Shaping a nanobody against a Phytophthora GIY-YIG protein

The target is a GIY-YIG domain-containing protein from Phytophthora: MIGHIYRVIHLESDVQYVGSTLNEPLKRWQKHKQHYHEWVNDKRGKCEIYPYFQEHGINKFKLIPIKTYDVVERKHLEAYESLWISKLACVNKVNPFQIKKTIQKAAL

The starting nanobody, numbered sequentially along its chain, is: DVQLQESGGGLVQAGGSLRLSCAASGSTSGIDSYGWWRQAPGKEREFVARIFTDGDTHLADSVKGRFTISIDSAENTLALQMNRLKPEDTAVYYCFARDLRRYWGQGTQVTVSS

Predicted structure:
Amino acid sequence: MIGHIYRVIHLESDVQYVGSTLNEPLKRWQKHKQHYHEWVNDKRGKCEIYPYFQEHGINKFKLIPIKTYDVVERKHLEAYESLWISKLACVNKVNPFQIKKTIQKAAL
Amino acid sequence: DVQLQESGGGLVQAGGSLRLSCAASGSTSGIDSYGWWRQAPGKEREFVARIFTDGDTHLADSVKGRFTISIDSAENTLALQMNRLKPEDTAVYYCFARDLRRYWGQGTQVTVSS
Repeated sequence: MIGHIYRVIHLESDVQYVGSTLNEPLKRWQKHKQHYHEWVNDKRGKCEIYPYFQEHGINKFKLIPIKTYDVVERKHLEAYESLWISKLACVNKVNPFQIKKTIQKAAL
Repeated sequence: DVQLQESGGGLVQAGGSLRLSCAASGSTSGIDSYGWWRQAPGKEREFVARIFTDGDTHLADSVKGRFTISIDSAENTLALQMNRLKPEDTAVYYCFARDLRRYWGQGTQVTVSS
């Protein structure tokens, strides 16, 4: 099966979210929008990116595919997702507490 | 690594224009976007404009209709055309590039006098 690793990024800041899907990335983006709307209406649990959607408007975000993998199961794709989360640079605003390697590890 | 070099900053009267340039060198093949941020004295760095390698562009509301962002992919050169400049546009302007990591230039001063 083909799995996709992607980022959802805020166009005007360093905010980003890493995810994975076995579906097409555009279909996944529509699901994110639908699930965000459900969360706003208390119909779904929180995803880490939803408060940022609420603060900035979801139209200020873009889904960017990063990599595809041929995977044998969902857990295989989740292992790749975890590696990508560990690789991404810390999202730094100019702020003294955001520079350390510990911040990158905590994002795993 | 990616190196970014800004040019084109300076002093201009209100209502005037400037064109900033940023040359990108090094390992640029993985870059997904380029942009401009600015920092005025005593303020936090703020977003100005961003362009993605797929051609998608975005500008801050405060500069829409006045600023234009472009890229020459053959030359790896980012440009910011700034028209109808206002005193509140006075800042250090930073070139930005993104792949897995973020890259910043050293900045170029833009000063708009009234």

All structures and binding outcomes here are computed predictions, not experimental measurements.

Problem 1. Binder D32, in CDR1, forms a salt bridge with target R7, while L59 in CDR2 grazes target E12. What does D32S/L59F do?

Solution. It is predicted to weaken binding, so the starting design stays. No reliable pose emerges, but serine's inability to form the salt bridge may contribute.

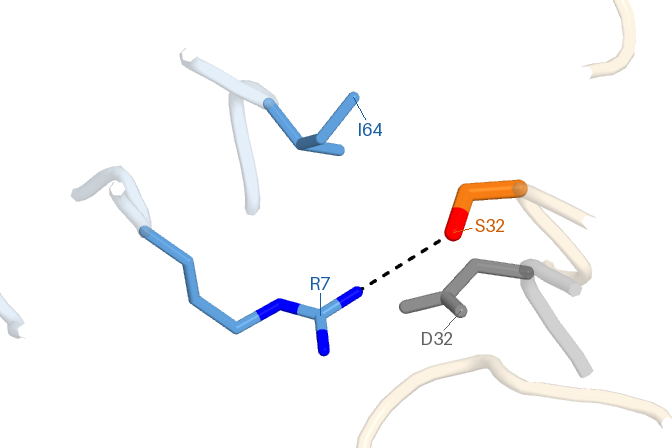
D32S is shown with target R7 and I64, with the old side chain gray, the new one orange and target residues blue. Throughout, dashed lines are the polar contacts of just the one model drawn; some don't hold up in repeat predictions, and the text doesn't count them.

Problem 2. Consider F52Y/H58Y/R98K/L100I. In CDR2, F52 rests against target I9, L11, K62 and I64, and H58 contacts target L11 and K60 and hydrogen-bonds to E12. In CDR3, R98 hydrogen-bonds to target Q16 near R7, and L100 touches target W84. What follows?

Solution. Binding is predicted to weaken, and the mutant is dropped. Its placement is uncertain, leaving unclear which of these fairly conservative replacements matters.

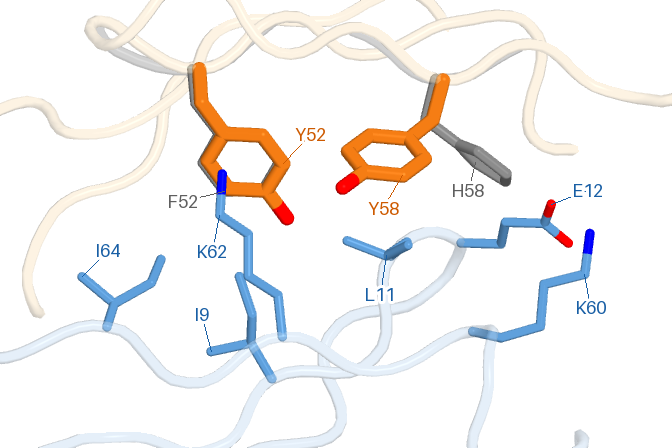
F52Y/H58Y appears with target I9, L11, E12 and I64.

Problem 3. Binder R50 in CDR2 hydrogen-bonds to the target H10 backbone, and H58 to target E12. In CDR3, R101 has no steady partner and R102 pairs with target D14. How does R50T/H58I/R101I/R102L fare?

Solution. These replacements are predicted to weaken binding and are discarded. No dependable pose results; removing three polar contacts together is a plausible cause.

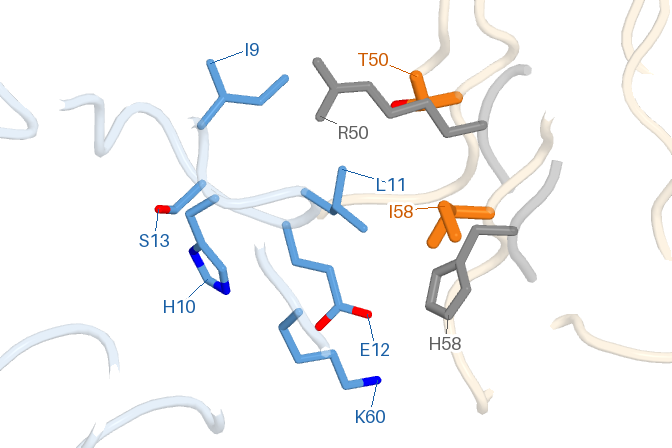
H58I/R50T is drawn with target H10, L11 and E12.

Problem 4. D32I/R101S replaces the binder's salt-bridge partner for target R7 and an arginine without steady contacts. What happens?

Solution. Predicted binding weakens, leaving the start as the best design so far. The pose is unresolved, but as in mutant 1, losing the negative charge beside target R7 may be costly.

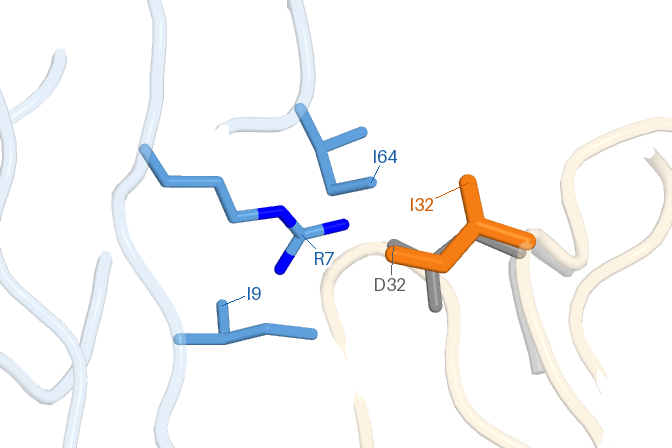
D32I is shown with target R7, I9 and I64.

Problem 5. Binder R50 bonds to the target H10 backbone, and L100 lies against target W84. What comes of R50E/L100G?

Solution. The pair is predicted to strengthen binding greatly and is carried forward. The pose shifts: the G100 backbone hydrogen-bonds to target Q16, while E50 only brushes target L11. Binder R98 trades target Q16 for I9, R102 gains a bond to the target S13 backbone, and framework K64 escapes the like charge of target K60. Flexible glycine may let CDR3 settle differently, though neither replacement is tested alone.

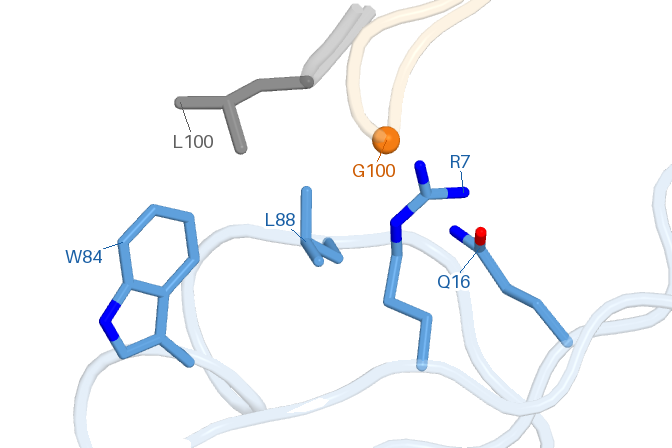
L100G appears with target R7, Q16, W84 and L88.

Problem 6. Binder G30 in CDR1 has no steady contact. R98 touches target I9 near the positive R7, D99 grazes that arginine, and R102 bonds to target S13 and D14. What does G30D/R98D/D99W/R102K do?

Solution. This mutant is predicted to strengthen binding and becomes the best design so far. D98 forms a salt bridge with target R7, and W99 lies against target W84, K87 and L88. K102 keeps the bridge to target D14, binder R101 gains a hydrogen bond to the target K87 backbone, and D30 stays unengaged. Turning repulsion into attraction and adding a broad aromatic surface are both likely contributors.

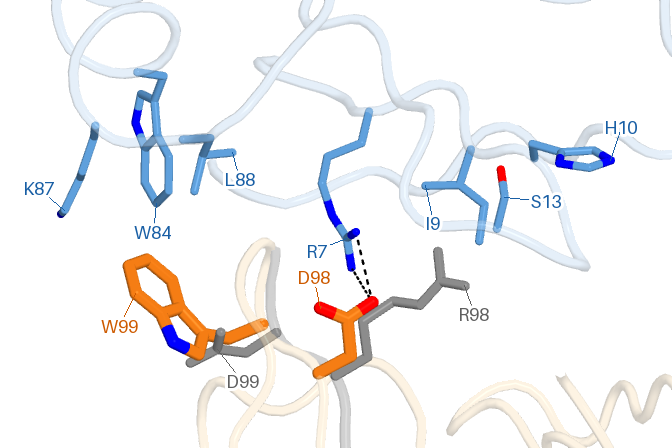
R98D/D99W is drawn with target R7, W84, K87 and L88.

Problem 7. Binder F52 covers the target patch of I9, L11, K62 and I64, D54 pairs with target K62, and L59 skims target E12. How does F52L/D54T/L59Y compare?

Solution. It is predicted to weaken binding sharply and is set aside. The nanobody docks differently, with L52 on target A79 and Y80, T54 on target L83, and Y59 just reaching target V72. The ring and salt bridge may have helped locate CDR2.

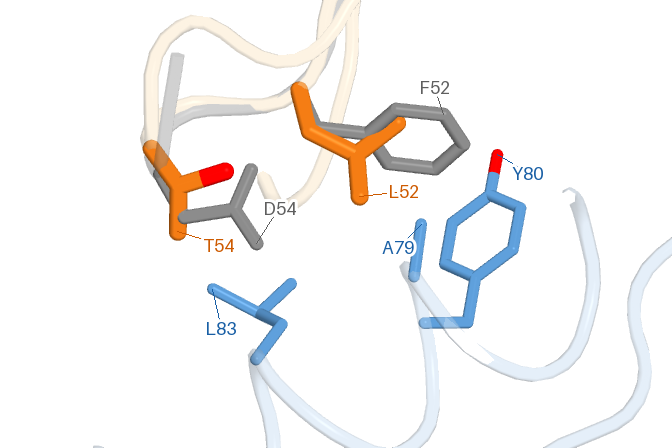
F52L/D54T appears with target A79, Y80 and L83, the old binder overlaid on the new pose.

Problem 8. F52L/D56E/H58K alters the same ring, the D56 salt bridge to target K62, and the H58 contacts with target L11 and E12. What is the effect?

Solution. Predicted binding is much weaker, and nothing is kept. No clear pose forms. F52L again comes under suspicion, but its companions could also be responsible.

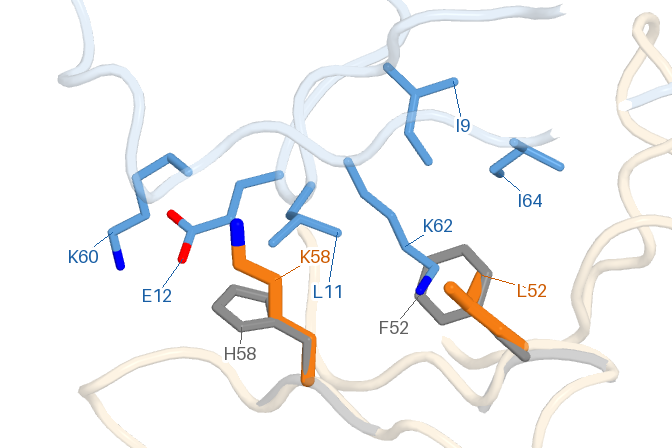
F52L/H58K is laid onto the earlier pose beside target L11, E12, K62 and I64.

Problem 9. Binder T28 in CDR1 lacks a steady contact, E50 brushes target L11, and D54 pairs with target K62. What about T28I/E50R/D54W?

Solution. Together they are predicted to strengthen binding, and all three are carried forward. The restored R50 hydrogen-bonds to the target L11 backbone, W54 rests on target K62 and I64, and I28 remains unengaged. The new bond and packing probably outweigh the lost salt bridge. Arginine's return also hints that mutant 5 owed more to glycine than to glutamate.

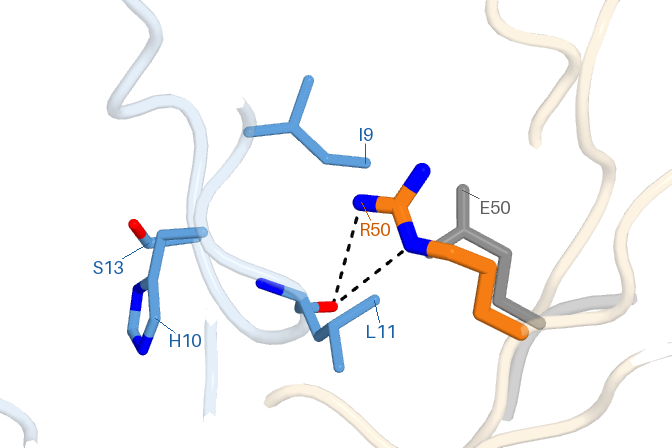
E50R is shown with target I9, H10, L11 and S13.

Problem 10. Binder H58 lies against target L11 and hydrogen-bonds to E12, while D98 pairs with target R7. What does H58N/D98Y do?

Solution. Binding is predicted to weaken greatly, so mutant 9 remains the best design so far. There is no trustworthy pose, but losing histidine's ring, aspartate's charge or both could account for the result.

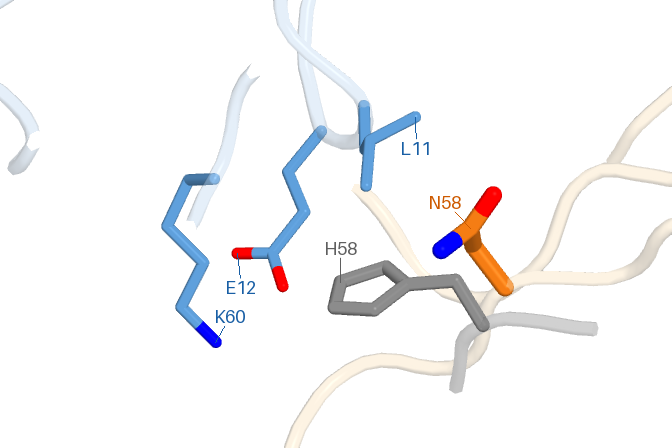
H58N appears with target L11, E12 and K60.

Problem 11. Binder D32 contacts target R7 and I64, R50 bonds to the target L11 backbone, and R101 bonds to the target K87 backbone while touching L88. How does D32E/R50I/R101M fare?

Solution. The mutant is predicted to weaken binding and is not kept. E32 preserves both contacts, but I50 and M101 only graze target L11 and L88, respectively. Neither nonpolar side chain can donate a hydrogen bond, which probably explains the loss.

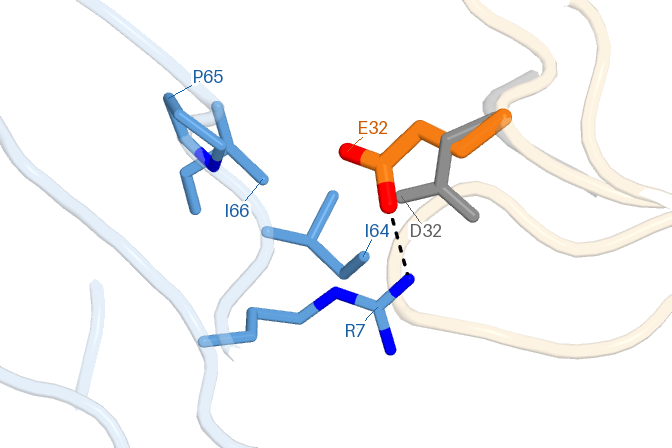
D32E is drawn with target R7, I64, P65 and I66.

Problem 12. Take R50N/F52L/W99Y/G100S. R50 bonds to target L11, F52 covers the patch around target I9, W99 lies on target K87 and L88, and the G100 backbone bonds to target Q16. What follows?

Solution. A large weakening of binding is predicted, and mutant 9 stands. With no settled pose, one can only suspect that smaller side chains at 50, 52 and 99 loosen both loops.

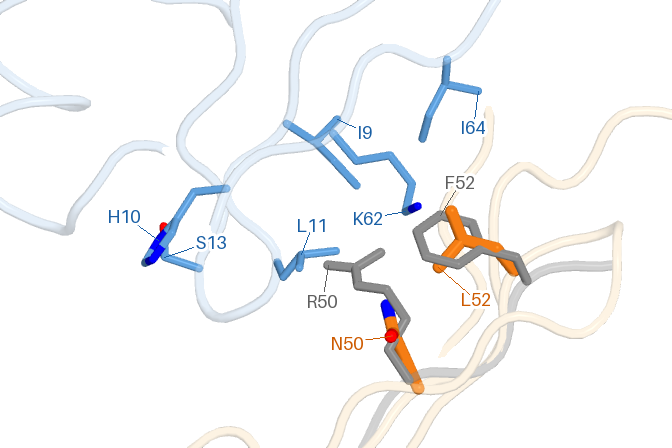
F52L/R50N is laid onto the earlier pose with target I9, L11, K62 and I64.

Problem 13. Binder D56 and D98 form salt bridges with target K62 and R7, respectively, and W99 covers target K87 and L88. What results from D56L/D98L/W99N?

Solution. It is predicted to weaken binding and is dropped. In a shifted pose, L56 touches target K62, L98 touches target D14, and N99 has no steady partner. Binder R50 gains bonds to the target H10 and S13 backbones, apparently too little to offset the lost bridges and tryptophan packing.

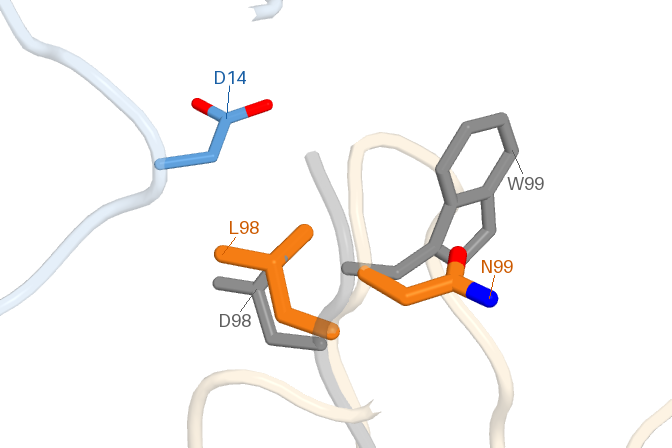
W99N/D98L appears with target D14, the old binder overlaid on the new pose.

Problem 14. Binder R50, H58, G100 and R101 hydrogen-bond to target L11, E12, Q16 and K87, in that order. What does R50M/H58M/G100Q/R101Q do?

Solution. Predicted binding weakens substantially, so none is adopted. The nanobody cannot be placed reliably, perhaps because hydrogen bonds in both loops are disturbed.

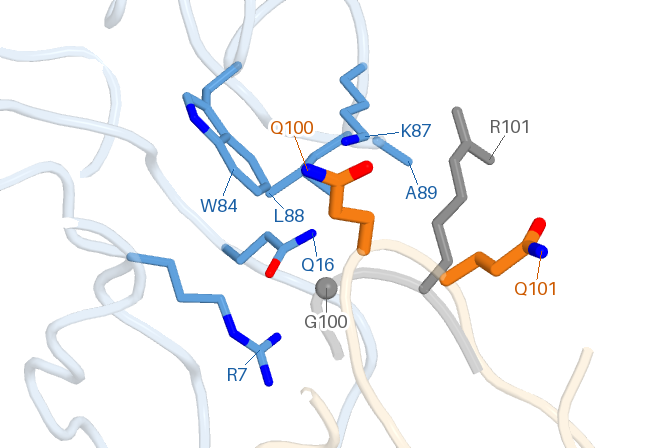
G100Q/R101Q is laid onto the earlier pose beside target Q16, K87 and L88.

Problem 15. R50Q/W99I/G100D changes the residues that bond to target L11, rest on target K87 and L88, and bond to target Q16. How does it compare?

Solution. This combination is predicted to weaken binding greatly and is discarded. No convincing pose emerges. Isoleucine offers less surface than tryptophan, and aspartate may restrict a backbone shape that glycine allows.

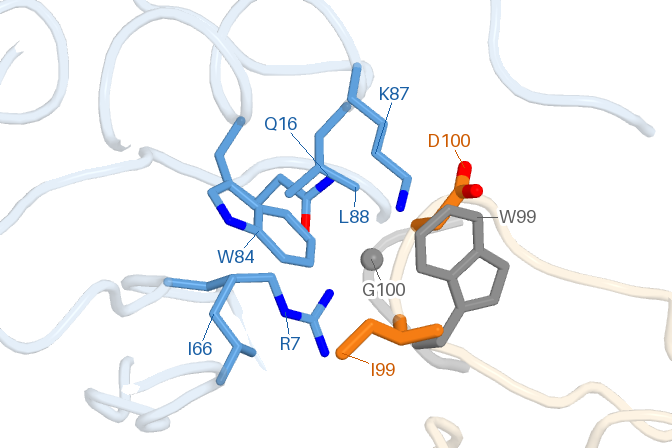
W99I/G100D is shown with target Q16, W84, K87 and L88.

Problem 16. Binder R50 and F52 both meet target L11, while D98 and K102 pair with target R7 and D14, respectively. What comes of R50K/F52L/D98G/K102R?

Solution. Far weaker binding is predicted, with no dependable pose, and mutant 9 stays. Every mutant carrying F52L fares much worse, suggesting that the ring matters, although the lost D98 charge could also contribute.

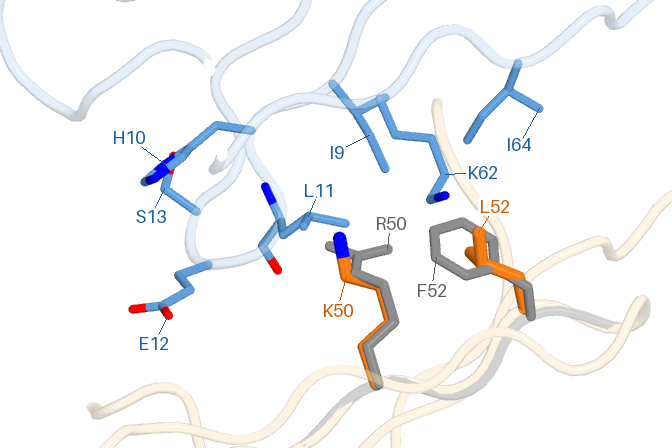
R50K/F52L is laid onto the earlier pose with target I9, H10, L11 and I64.

Problem 17. Binder H58 hydrogen-bonds to target E12, W99 covers target K87 and L88, and K102 pairs with target D14. What about H58D/W99D/K102R?

Solution. The replacements are predicted to weaken binding and are left behind. D58 gains a salt bridge to target K60 but sits near the negative E12. D99 merely brushes target R7, R102 touches target D14 without a bridge, and binder R101 loses target K87 and L88. Repulsion and a looser CDR3 probably outweigh the new bridge.

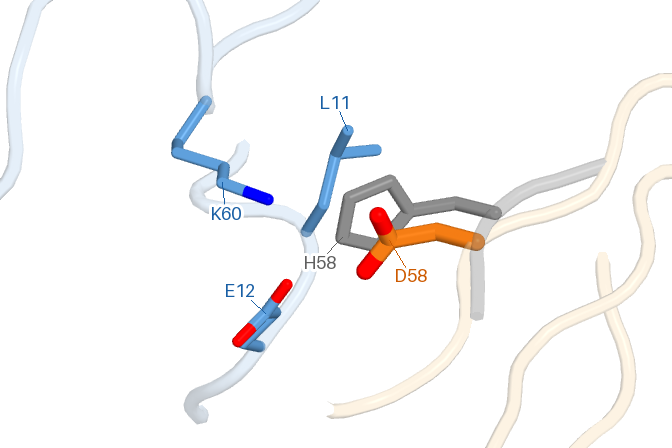
H58D is drawn with target L11, E12 and K60.

Problem 18. Binder L59 grazes target E12, D98 pairs with target R7, W99 rests on target K87 and L88, and G100 bonds to target Q16. What does L59R/D98R/W99F/G100Q do?

Solution. It is predicted to weaken binding severely and is rejected, despite plentiful contacts. R59 still grazes target E12, R98 bridges to target D14, F99 touches target R7, I66, W84 and L88, and Q100 touches target L88. However, R98 puts positive charge beside target R7, and the hydrogen bonds to target Q16 and K87 disappear. These costs seem to exceed the gains.

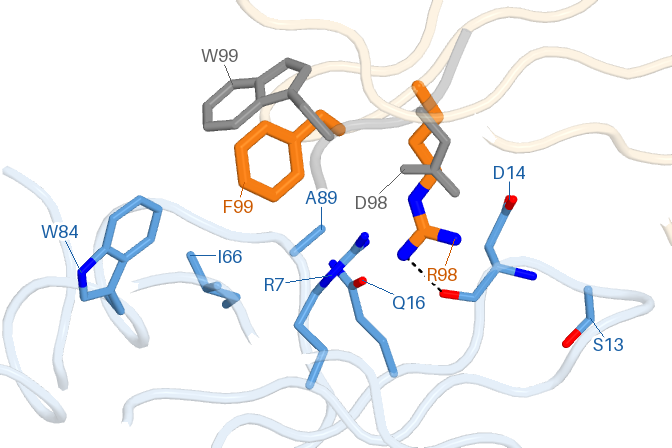
W99F/D98R appears with target R7, D14, I66 and W84.

Problem 19. Binder D32 and D98 both pair with target R7, while H58 bonds to target E12 and G100 to target Q16. How does D32W/H58I/D98L/G100Q fare?

Solution. Binding is predicted to weaken greatly, and the mutant is dropped. Its pose is uncertain, but removing both acidic partners of target R7 is a likely factor.

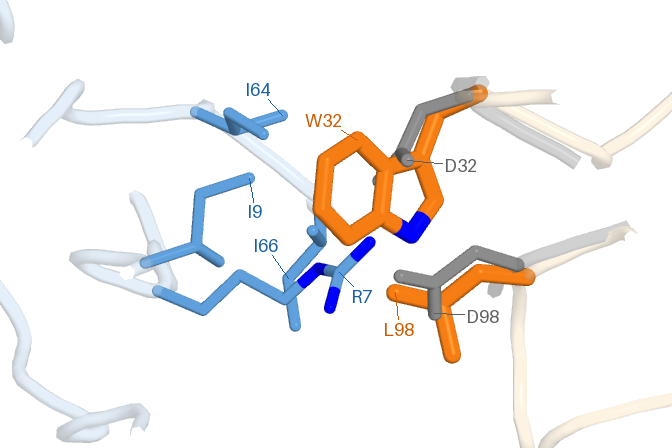
D32W/D98L is laid onto the earlier pose beside target R7, I9, I64 and I66.

The overall best is mutant 9, which carries T28I/G30D/D54W/R98D/D99W/L100G/R102K and is predicted to bind far more strongly than the start, with a confidently modelled interface: DVQLQESGGGLVQAGGSLRLSCAASGSISDIDSYGWWRQAPGKEREFVARIFTWGDTHLADSVKGRFTISIDSAENTLALQMNRLKPEDTAVYYCFADWGRKYWGQGTQVTVSS

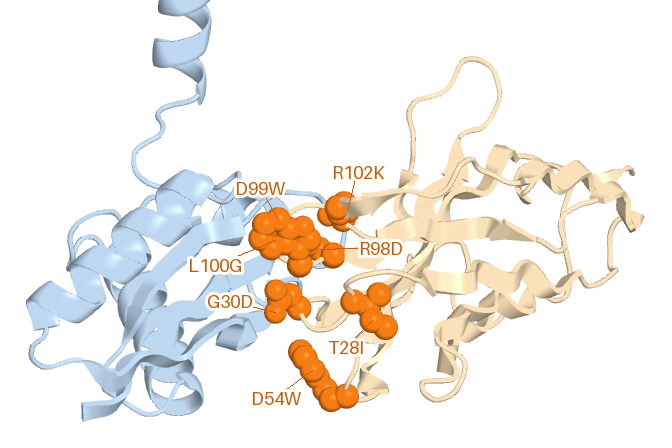
The final complex shows the target in pale blue, the binder in pale orange and side chains that differ from the start as orange spheres.

The predictions favor matched charges around two areas of aromatic packing, though grouped replacements make each position's role an inference. Acidic binder residues at 32 and 98 suit target R7, D56 suits target K62, and K102 suits target D14. Binder F52 and W54 together cover target I9, L11, K62 and I64, while W99 covers target K87 and L88. Hydrogen bonds come from arginines at 50 and 101 reaching the target backbone, H58 meeting target E12, and the glycine backbone at 100 meeting target Q16. Framework W37 and F47 add packing against target S13 and E12.

The predictions disfavor positive charge beside target R7, removing its acidic partners, shrinking the aromatic side chains at binder 52 and 99, replacing H58, and adding a side chain at 100.